# Sequence variants of a nanobody against a sulfite reductase gamma subunit-like protein

The starting design was a 120-residue nanobody that sat against the beta strands and an adjoining loop of its target, the dissimilatory siroheme-sulfite reductase gamma subunit-like protein from Desulfovibrionales. Every structure and binding effect described here was predicted by computer, and none was measured.

Target sequence: MSVTPEALLAKVKEMYPEIAKYKLKADMRYDEAKKTWVLELVKNGHVLVTHIEAEDAEKCLGGVECVYLTHQVGQFIRVYCEGGDSCKV

Starting nanobody: QLQLVESGGGLVQAGGSLRLSCTASGFADRMGWFRQGPGKEREFVASINDDGRAIYYADSVKGRFTISRDNAKNTLYLQMNSLKSEDTAVYYCAAYKYGSYRGGEAEVYWGKGTRVTVSS

Predicted complex (target, then binder):
């Protein structure tokens, strides 16, 4: 299965329903210089960027757990949306 | 260290238009506009990624403001139409540089701001 920005982003949104719940903006692109996928999560003025190695992206699409993605996304949500409070701006 | 210089602010009548510019001293992975009105906290207005395909707006400006960038000039623009008195604020340019291998929250650089006053 070839990795595309659309497929990987769709998988991320499936794994993290919080993205839709808290109306986070999400974008995925491939960075040729670094040979990695780049996920952006944007909430108003706060931007989380994470890099996903090509093999990790393949594992993520193949149904293997996306360890780095889970950790970083969860942390971002915790900082800006934790406790059921409104997300910070 | 990235330096940002805004321009284009001024006094404009409600219903009018204004175009802000922000020139960066180098490349930024994402750029955006924020504003701070009298007695208010700074709020997000709009942002745009490096190739212009991921653009986000605050609900209060959707349909009236358009963000764009010219990467050859390292310049960010904000076209503001149908201006309202509540748009009165100091507008700040922001630039985001994405960091190391594992990522994290992006480093943010700020301009000094340009003042927009919308008169009724």
């Amino acid at each position: 299965m070839s990795v595309t920005p659309e497929a990987l982003l769709a998988k991320v949104k499936e794994m993290y329903p919080e993205i839709a719940k808290y109306k986070l903006k999400a974008d995925m692109r491939y960075d040729e210089a670094k040979k990695t996928w780049v996920l952006e999560l944007v909430k108003n003025g706060h931007v989380l960027v994470t890099h996903i190695e090509a093999e990790d992206a393949e594992k993520c699409l193949g149904g293997v757990e996306c360890v780095y993605l889970t950790h970083q996304v969860g942390q971002f949500i915790r900082v800006y949306c934790e406790g059921g409070d409104s997300c910070k701006v | 260290q990235l330096q940002l210089v805004e321009s284009g602010g001024g006094l404009v009548q409600a219903g009018g238009s204004l175009r802000l510019s922000c020139t960066a001293s180098g490349f930024a992975d994402r750029m955006g506009w924020f504003r701070q009105g009298p007695g208010k906290e700074r709020e997000f207005v709009a942002s745009i990624n490096d190739d212009g395909r991921a653009i986000y707006y605050a609900d209060s400006v959707k349909g009236r403001f358009t963000i764009s960038r010219d990467n050859a000039k390292n310049t960010l623009y904000l076209q503001m139409n149908s201006l309202k008195s509540e748009d009165t604020a100091v507008y700040y340019c922001a630039a985001y540089k994405y960091g190391s291998y594992r990522g994290g929250e992006a480093e943010v650089y700020w301009g000094k701001g340009t003042r927009v006053t919308v008169s009724s």

With each chain numbered sequentially, rather than by an antibody scheme, the binder's Arg30 formed a salt bridge with target Glu40. Binder Tyr98 hydrogen-bonded to that same glutamate and lay against target Val38 and Val49. The binder's Tyr56 rested on target Lys25 and Val42, and its Gly104 paired with the backbone of target Val49. Each candidate carried one or two swaps in the nanobody and was compared with the parent sequence, the best design up to that point.

1. Swapping Asp50 to Gly and Tyr56 to Phe left predicted affinity about level. Gly50 gave up a salt bridge to target Arg29, while Phe56 kept the tyrosine's place on target Lys25 and Val42. New packing appeared against target Glu40, Asn44 and Gly45. Neither the bridge nor the hydroxyl seemed essential, although opposing effects could have cancelled. Neither swap was kept.

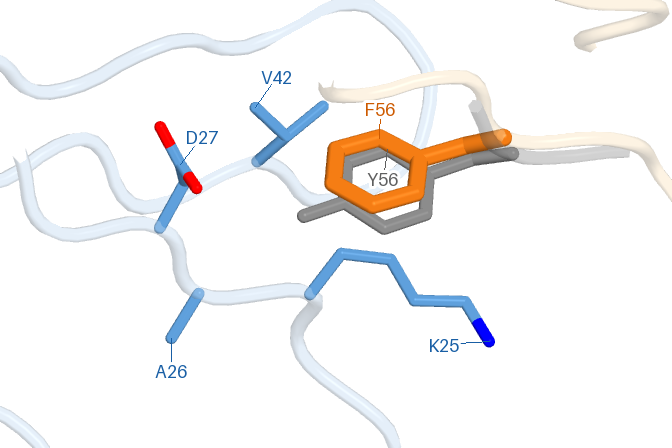
Tyr56 to Phe near target Lys25 and Val42, with the old side chain in gray, the new one in orange and target residues in blue. Throughout, dashed lines are the polar contacts of just the one model drawn; the description keeps to bonds found in a majority of the models.

2. Arg30 to His gave a poorer predicted binder. Arginine had paired with target Glu40, and the histidine could not be placed reliably. Being shorter and mostly neutral, it probably could not replace that salt bridge.

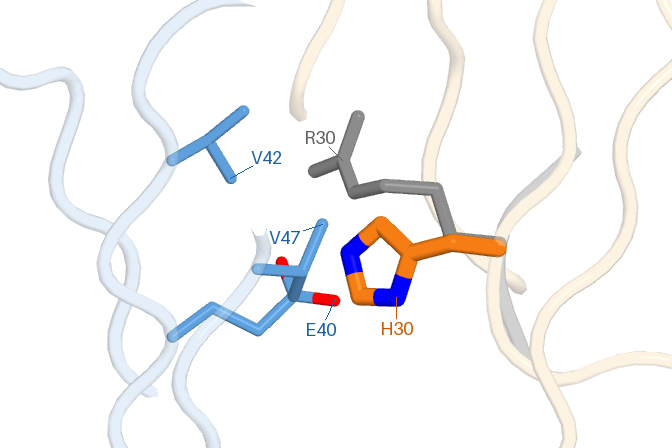
Arg30 to His, overlaid on the parent pose beside target Glu40, Val42 and Val47.

3. With Arg102 changed to Leu, the prediction hardly moved. The arginine had leaned on target Tyr68, whereas the leucine made a backbone hydrogen bond to target Gln72, and binder Tyr96 added packing on target Gly45. The exchange looked roughly even, and the parent sequence stood.

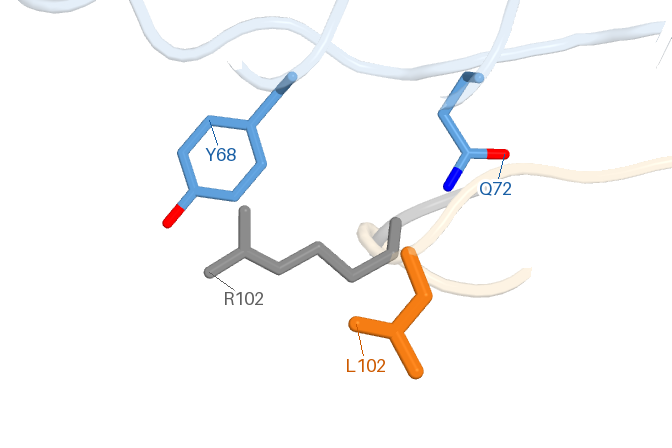
Arg102 to Leu, with target Tyr68 and Gln72.

4. A candidate combining Tyr96 to Phe and Tyr98 to Met came out behind in the prediction. Binder Tyr96 had hydrogen-bonded to the backbone of target Gly45 and covered target Val47, while Tyr98 had engaged the target's Glu40, Val38 and Val49. The new pose was uncertain. Both swaps removed a hydrogen-bonding hydroxyl and one also removed a ring, so either could have been responsible.

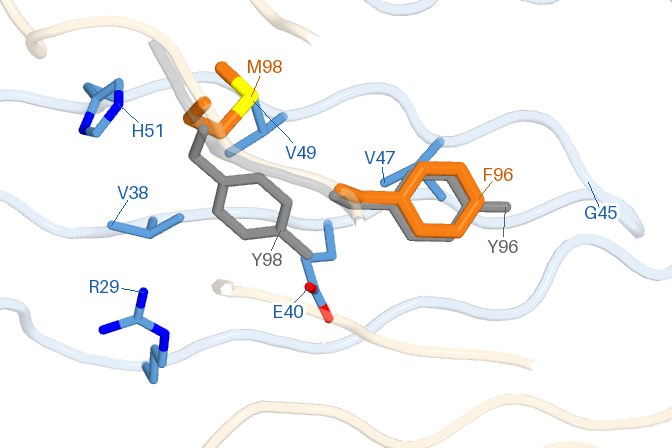
Tyr96 to Phe and Tyr98 to Met on the parent pose, among target Val38, Glu40, Gly45, Val47 and Val49.

5. Tyr101 to Asp made no clear difference to predicted binding and was not retained. The tyrosine had only grazed target His51, so there was presumably little to lose. Where the aspartate sat remained unclear.

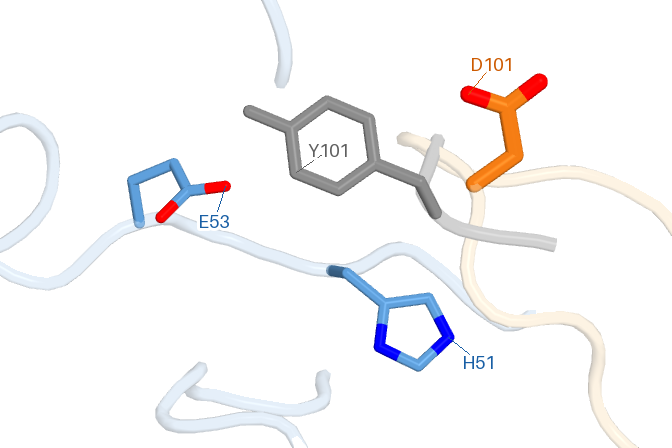
Tyr101 to Asp, superimposed on the parent pose near target His51 and Glu53.

6. When Tyr56 was changed to Lys, predicted affinity fell. The ring had lain across target Lys25 and Val42, and no dependable pose emerged for its replacement. A flexible, charged chain would plausibly cover the valine less well and be repelled by the target's lysine.

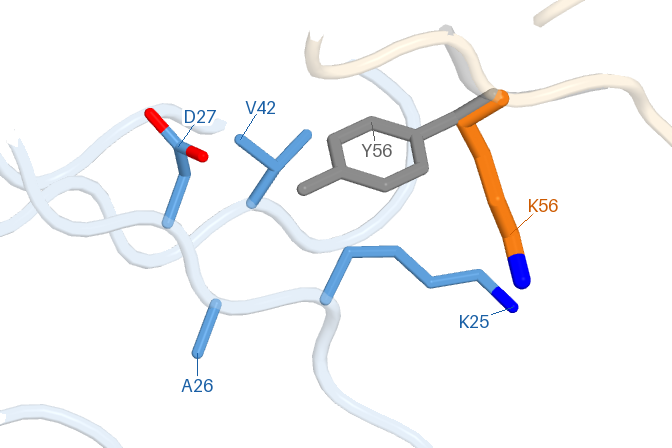
Tyr56 to Lys, laid onto the parent pose by target Lys25, Asp27 and Val42.

7. Ser47 to Phe was predicted to diminish binding. The small serine had been just within reach of target Val42. A phenyl ring may have been too bulky for that space, but the modelled arrangement was too uncertain to establish this.

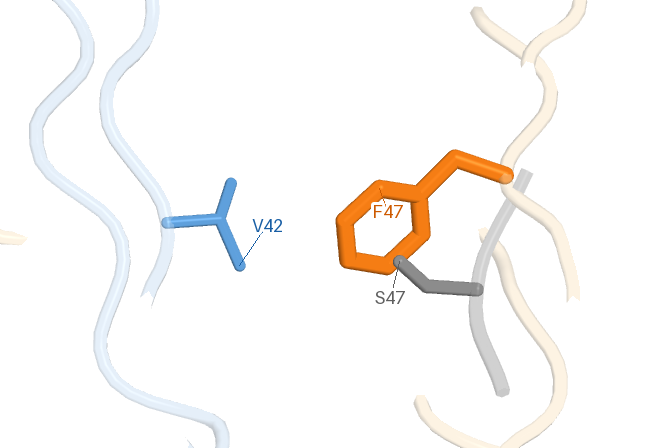
Ser47 to Phe beside target Val42.

8. The Gly104 to Pro candidate was predicted to bind more weakly. Glycine had shared a main-chain hydrogen bond with target Val49, and the proline's placement was unresolved. Proline lacks an amide hydrogen and restricts backbone shape, either of which could have disturbed pairing with the target strand.

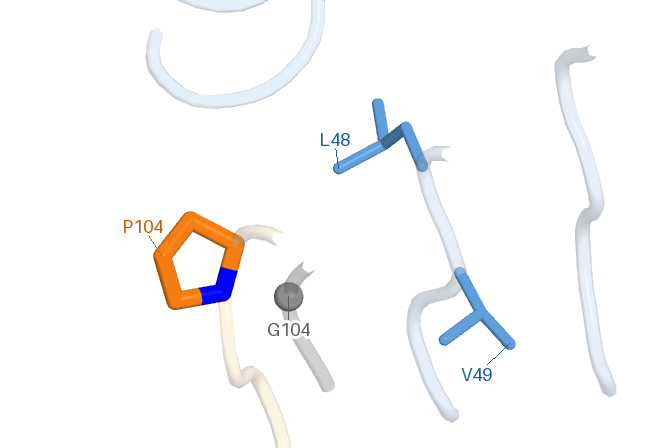
Gly104 to Pro next to target Leu48 and Val49.

9. Changing Gly103 to Ser was predicted to boost binding. Glycine had merely brushed target Val49, Thr50, His51 and Gln72. Serine hydrogen-bonded to target Thr50 and the backbone of target Val49, and fitted against the target's Thr50 and Gln72. A small hydroxyl side chain apparently suited this polar spot. This candidate became the parent sequence.

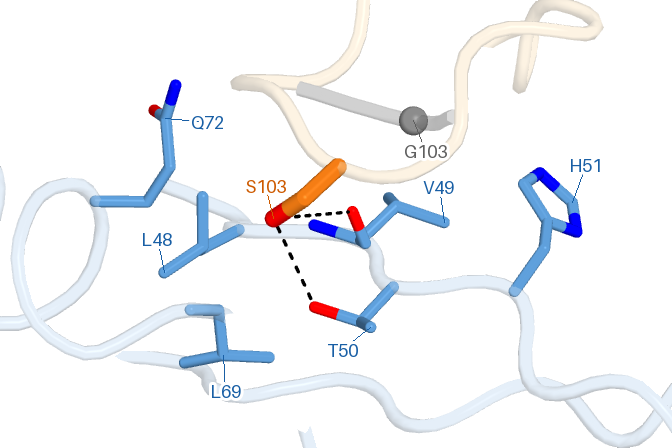
Gly103 to Ser among target Val49, Thr50, His51 and Gln72.

10. Tyr56 to Leu together with Ser103 to Arg came out far behind in the prediction. The swaps removed both the ring on target Lys25 and Val42 and the serine bonded to target Val49 and Thr50. Leucine may have covered its patch poorly, and arginine may have crowded the strand. Without a trustworthy pose or separate tests, the blame could not be divided.

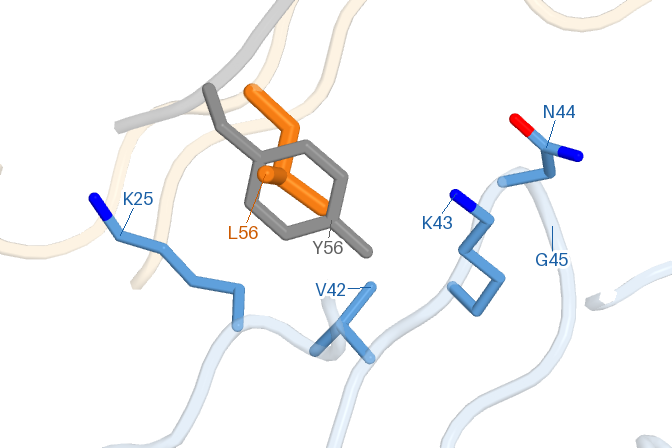
Tyr56 to Leu, with target Lys25, Val42 and Asn44.

11. Pairing Arg102 to Lys with Ser103 to Gly lowered predicted affinity. In the parent sequence, Arg102 now had a backbone hydrogen bond with target His51, a salt bridge to target Asp56 and contact with target Tyr68; lysine only skimmed the surface. Gly103 traded the serine's contacts for a backbone bond to target Gln72, and binder Gly99 lost its bond to target His51. Undoing the serine swap might alone have explained the decline, so the lysine's share was unknown.

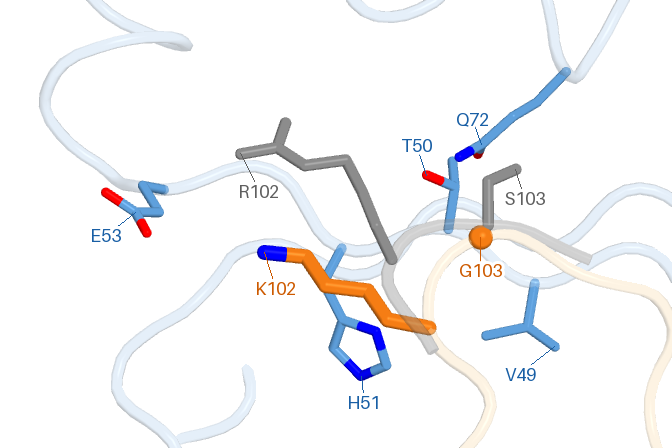
Arg102 to Lys and Ser103 to Gly near target Thr50, His51 and Gln72, with the old binder laid onto the new pose.

12. After Arg30 was swapped to Phe, predicted affinity fell steeply. The candidate had no reliable pose, but an uncharged ring could not have maintained the salt bridge to target Glu40. Taken with the histidine result, this suggested a need for a long, positive side chain.

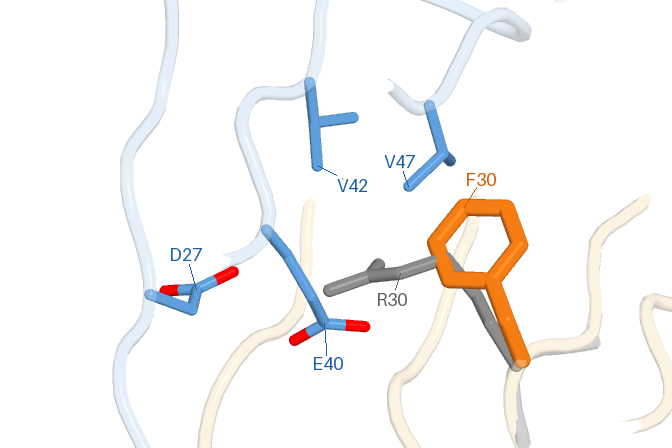
Arg30 to Phe, overlaid on the parent pose near target Asp27, Glu40, Val42 and Val47.

13. Tyr96 to Trp plus Gly99 to Pro produced a better predicted binder. Tryptophan preserved the hydrogen bond to the backbone of target Gly45 and the packing on target Gly45 and Val47, while proline gave up the glycine's bond to target His51. Elsewhere, packing was gained at the target's Glu40 and His46, and some was lost at its Arg29, Val38 and Val47. These mixed contacts did not explain the gain, though a broader ring or a stiffer loop might have helped. Both swaps were carried forward.

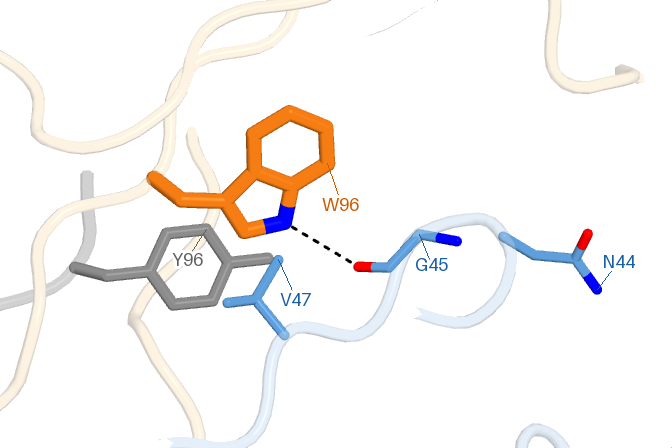
Tyr96 to Trp beside target Asn44, Gly45 and Val47.

14. With Tyr56 changed to Asp, the nanobody was predicted to bind far more weakly. Aspartate still touched target Lys25 but no longer reached target Val42. Since lysine had also fared poorly here and phenylalanine had been tolerated in a double swap, the patch seemed to call for a broad ring more than for either charge.

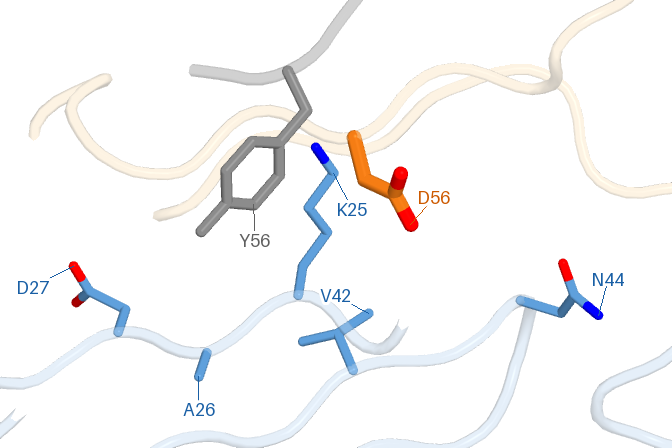
Tyr56 to Asp, with target Lys25, Asp27 and Val42.

15. The candidate carrying Asp50 to Ser and Tyr101 to Glu came out ahead in the prediction. Ser50 lost the salt bridge to target Arg29 and made no lasting contact, and Glu101 touched target His51 as lightly as tyrosine had. The contacts offered no clear reason for the improvement, and neither swap could be credited alone. Both entered the parent sequence.

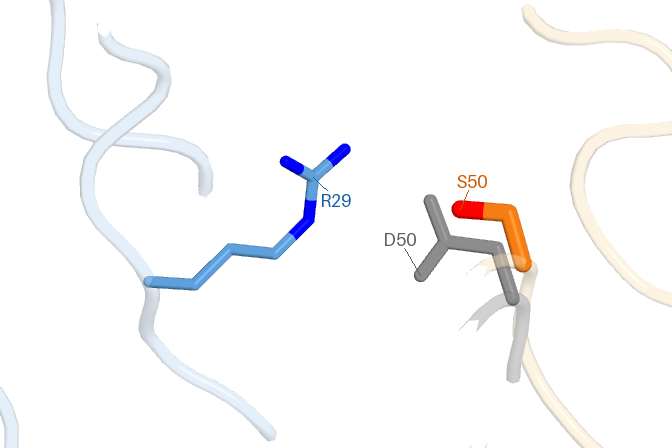
Asp50 to Ser near target Arg29.

16. Ala54 to Arg combined with Glu101 to Gly made a much poorer predicted binder. Arg54 kept the alanine's contact with target Asp27 and added a salt bridge to it, while position 101 stayed marginal. Backbone bonds appeared at target His51 and Val49, but binder Arg102 lost a salt bridge to target Glu53, and binder Glu105 lost its packing on target His46. These trades did not readily account for so large a drop.

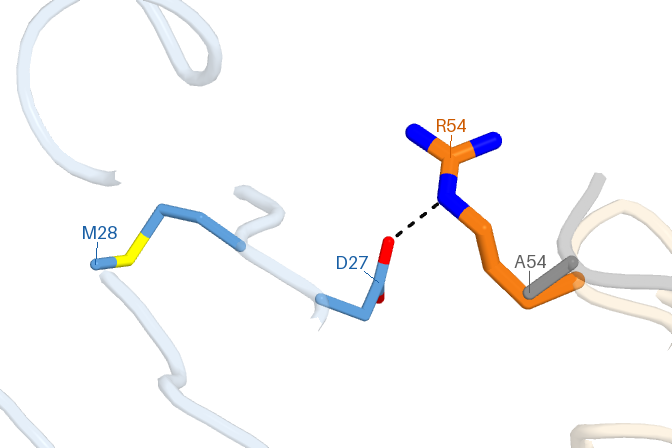
Ala54 to Arg beside target Asp27 and Met28.

The best design overall was candidate 15, which carried Asp50 to Ser, Tyr96 to Trp, Gly99 to Pro, Tyr101 to Glu and Gly103 to Ser. It was predicted to bind far more tightly than the start, and its interface was modelled with moderate confidence.

Final nanobody: QLQLVESGGGLVQAGGSLRLSCTASGFADRMGWFRQGPGKEREFVASINSDGRAIYYADSVKGRFTISRDNAKNTLYLQMNSLKSEDTAVYYCAAWKYPSERSGEAEVYWGKGTRVTVSS

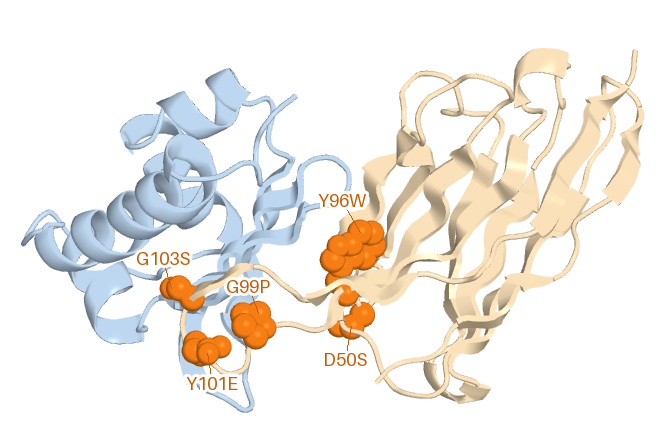
The whole final complex, with the target in pale blue, the binder in pale orange and side chains that differ from the start as orange spheres.

Against this target, the predictions favored a binder loop running along the strand, with binder Arg102, Gly104 and Ala106 pairing backbone to backbone with target His51, Val49 and Val47. Within that loop they preferred glycine at 104 and a small hydrogen-bonding serine at 103, facing target Thr50. They also favored arginine at binder position 30 for target Glu40, and an aromatic ring at 56 over target Lys25 and Val42. Rings able to donate hydrogen bonds appeared to suit binder positions 96 and 98, opposite target Gly45 and Glu40. The binder's Trp96 with Pro99, and its Ser50 with Glu101, were supported only as pairs.

The predictions argued against a charge at binder position 56, a ring in place of Arg30, a bulky residue at 47 and proline at 104. Salt bridges alone were an unreliable guide: the one to target Glu40 seemed important, yet one candidate advanced while losing a bridge to target Arg29, and another fell far behind while gaining one to target Asp27.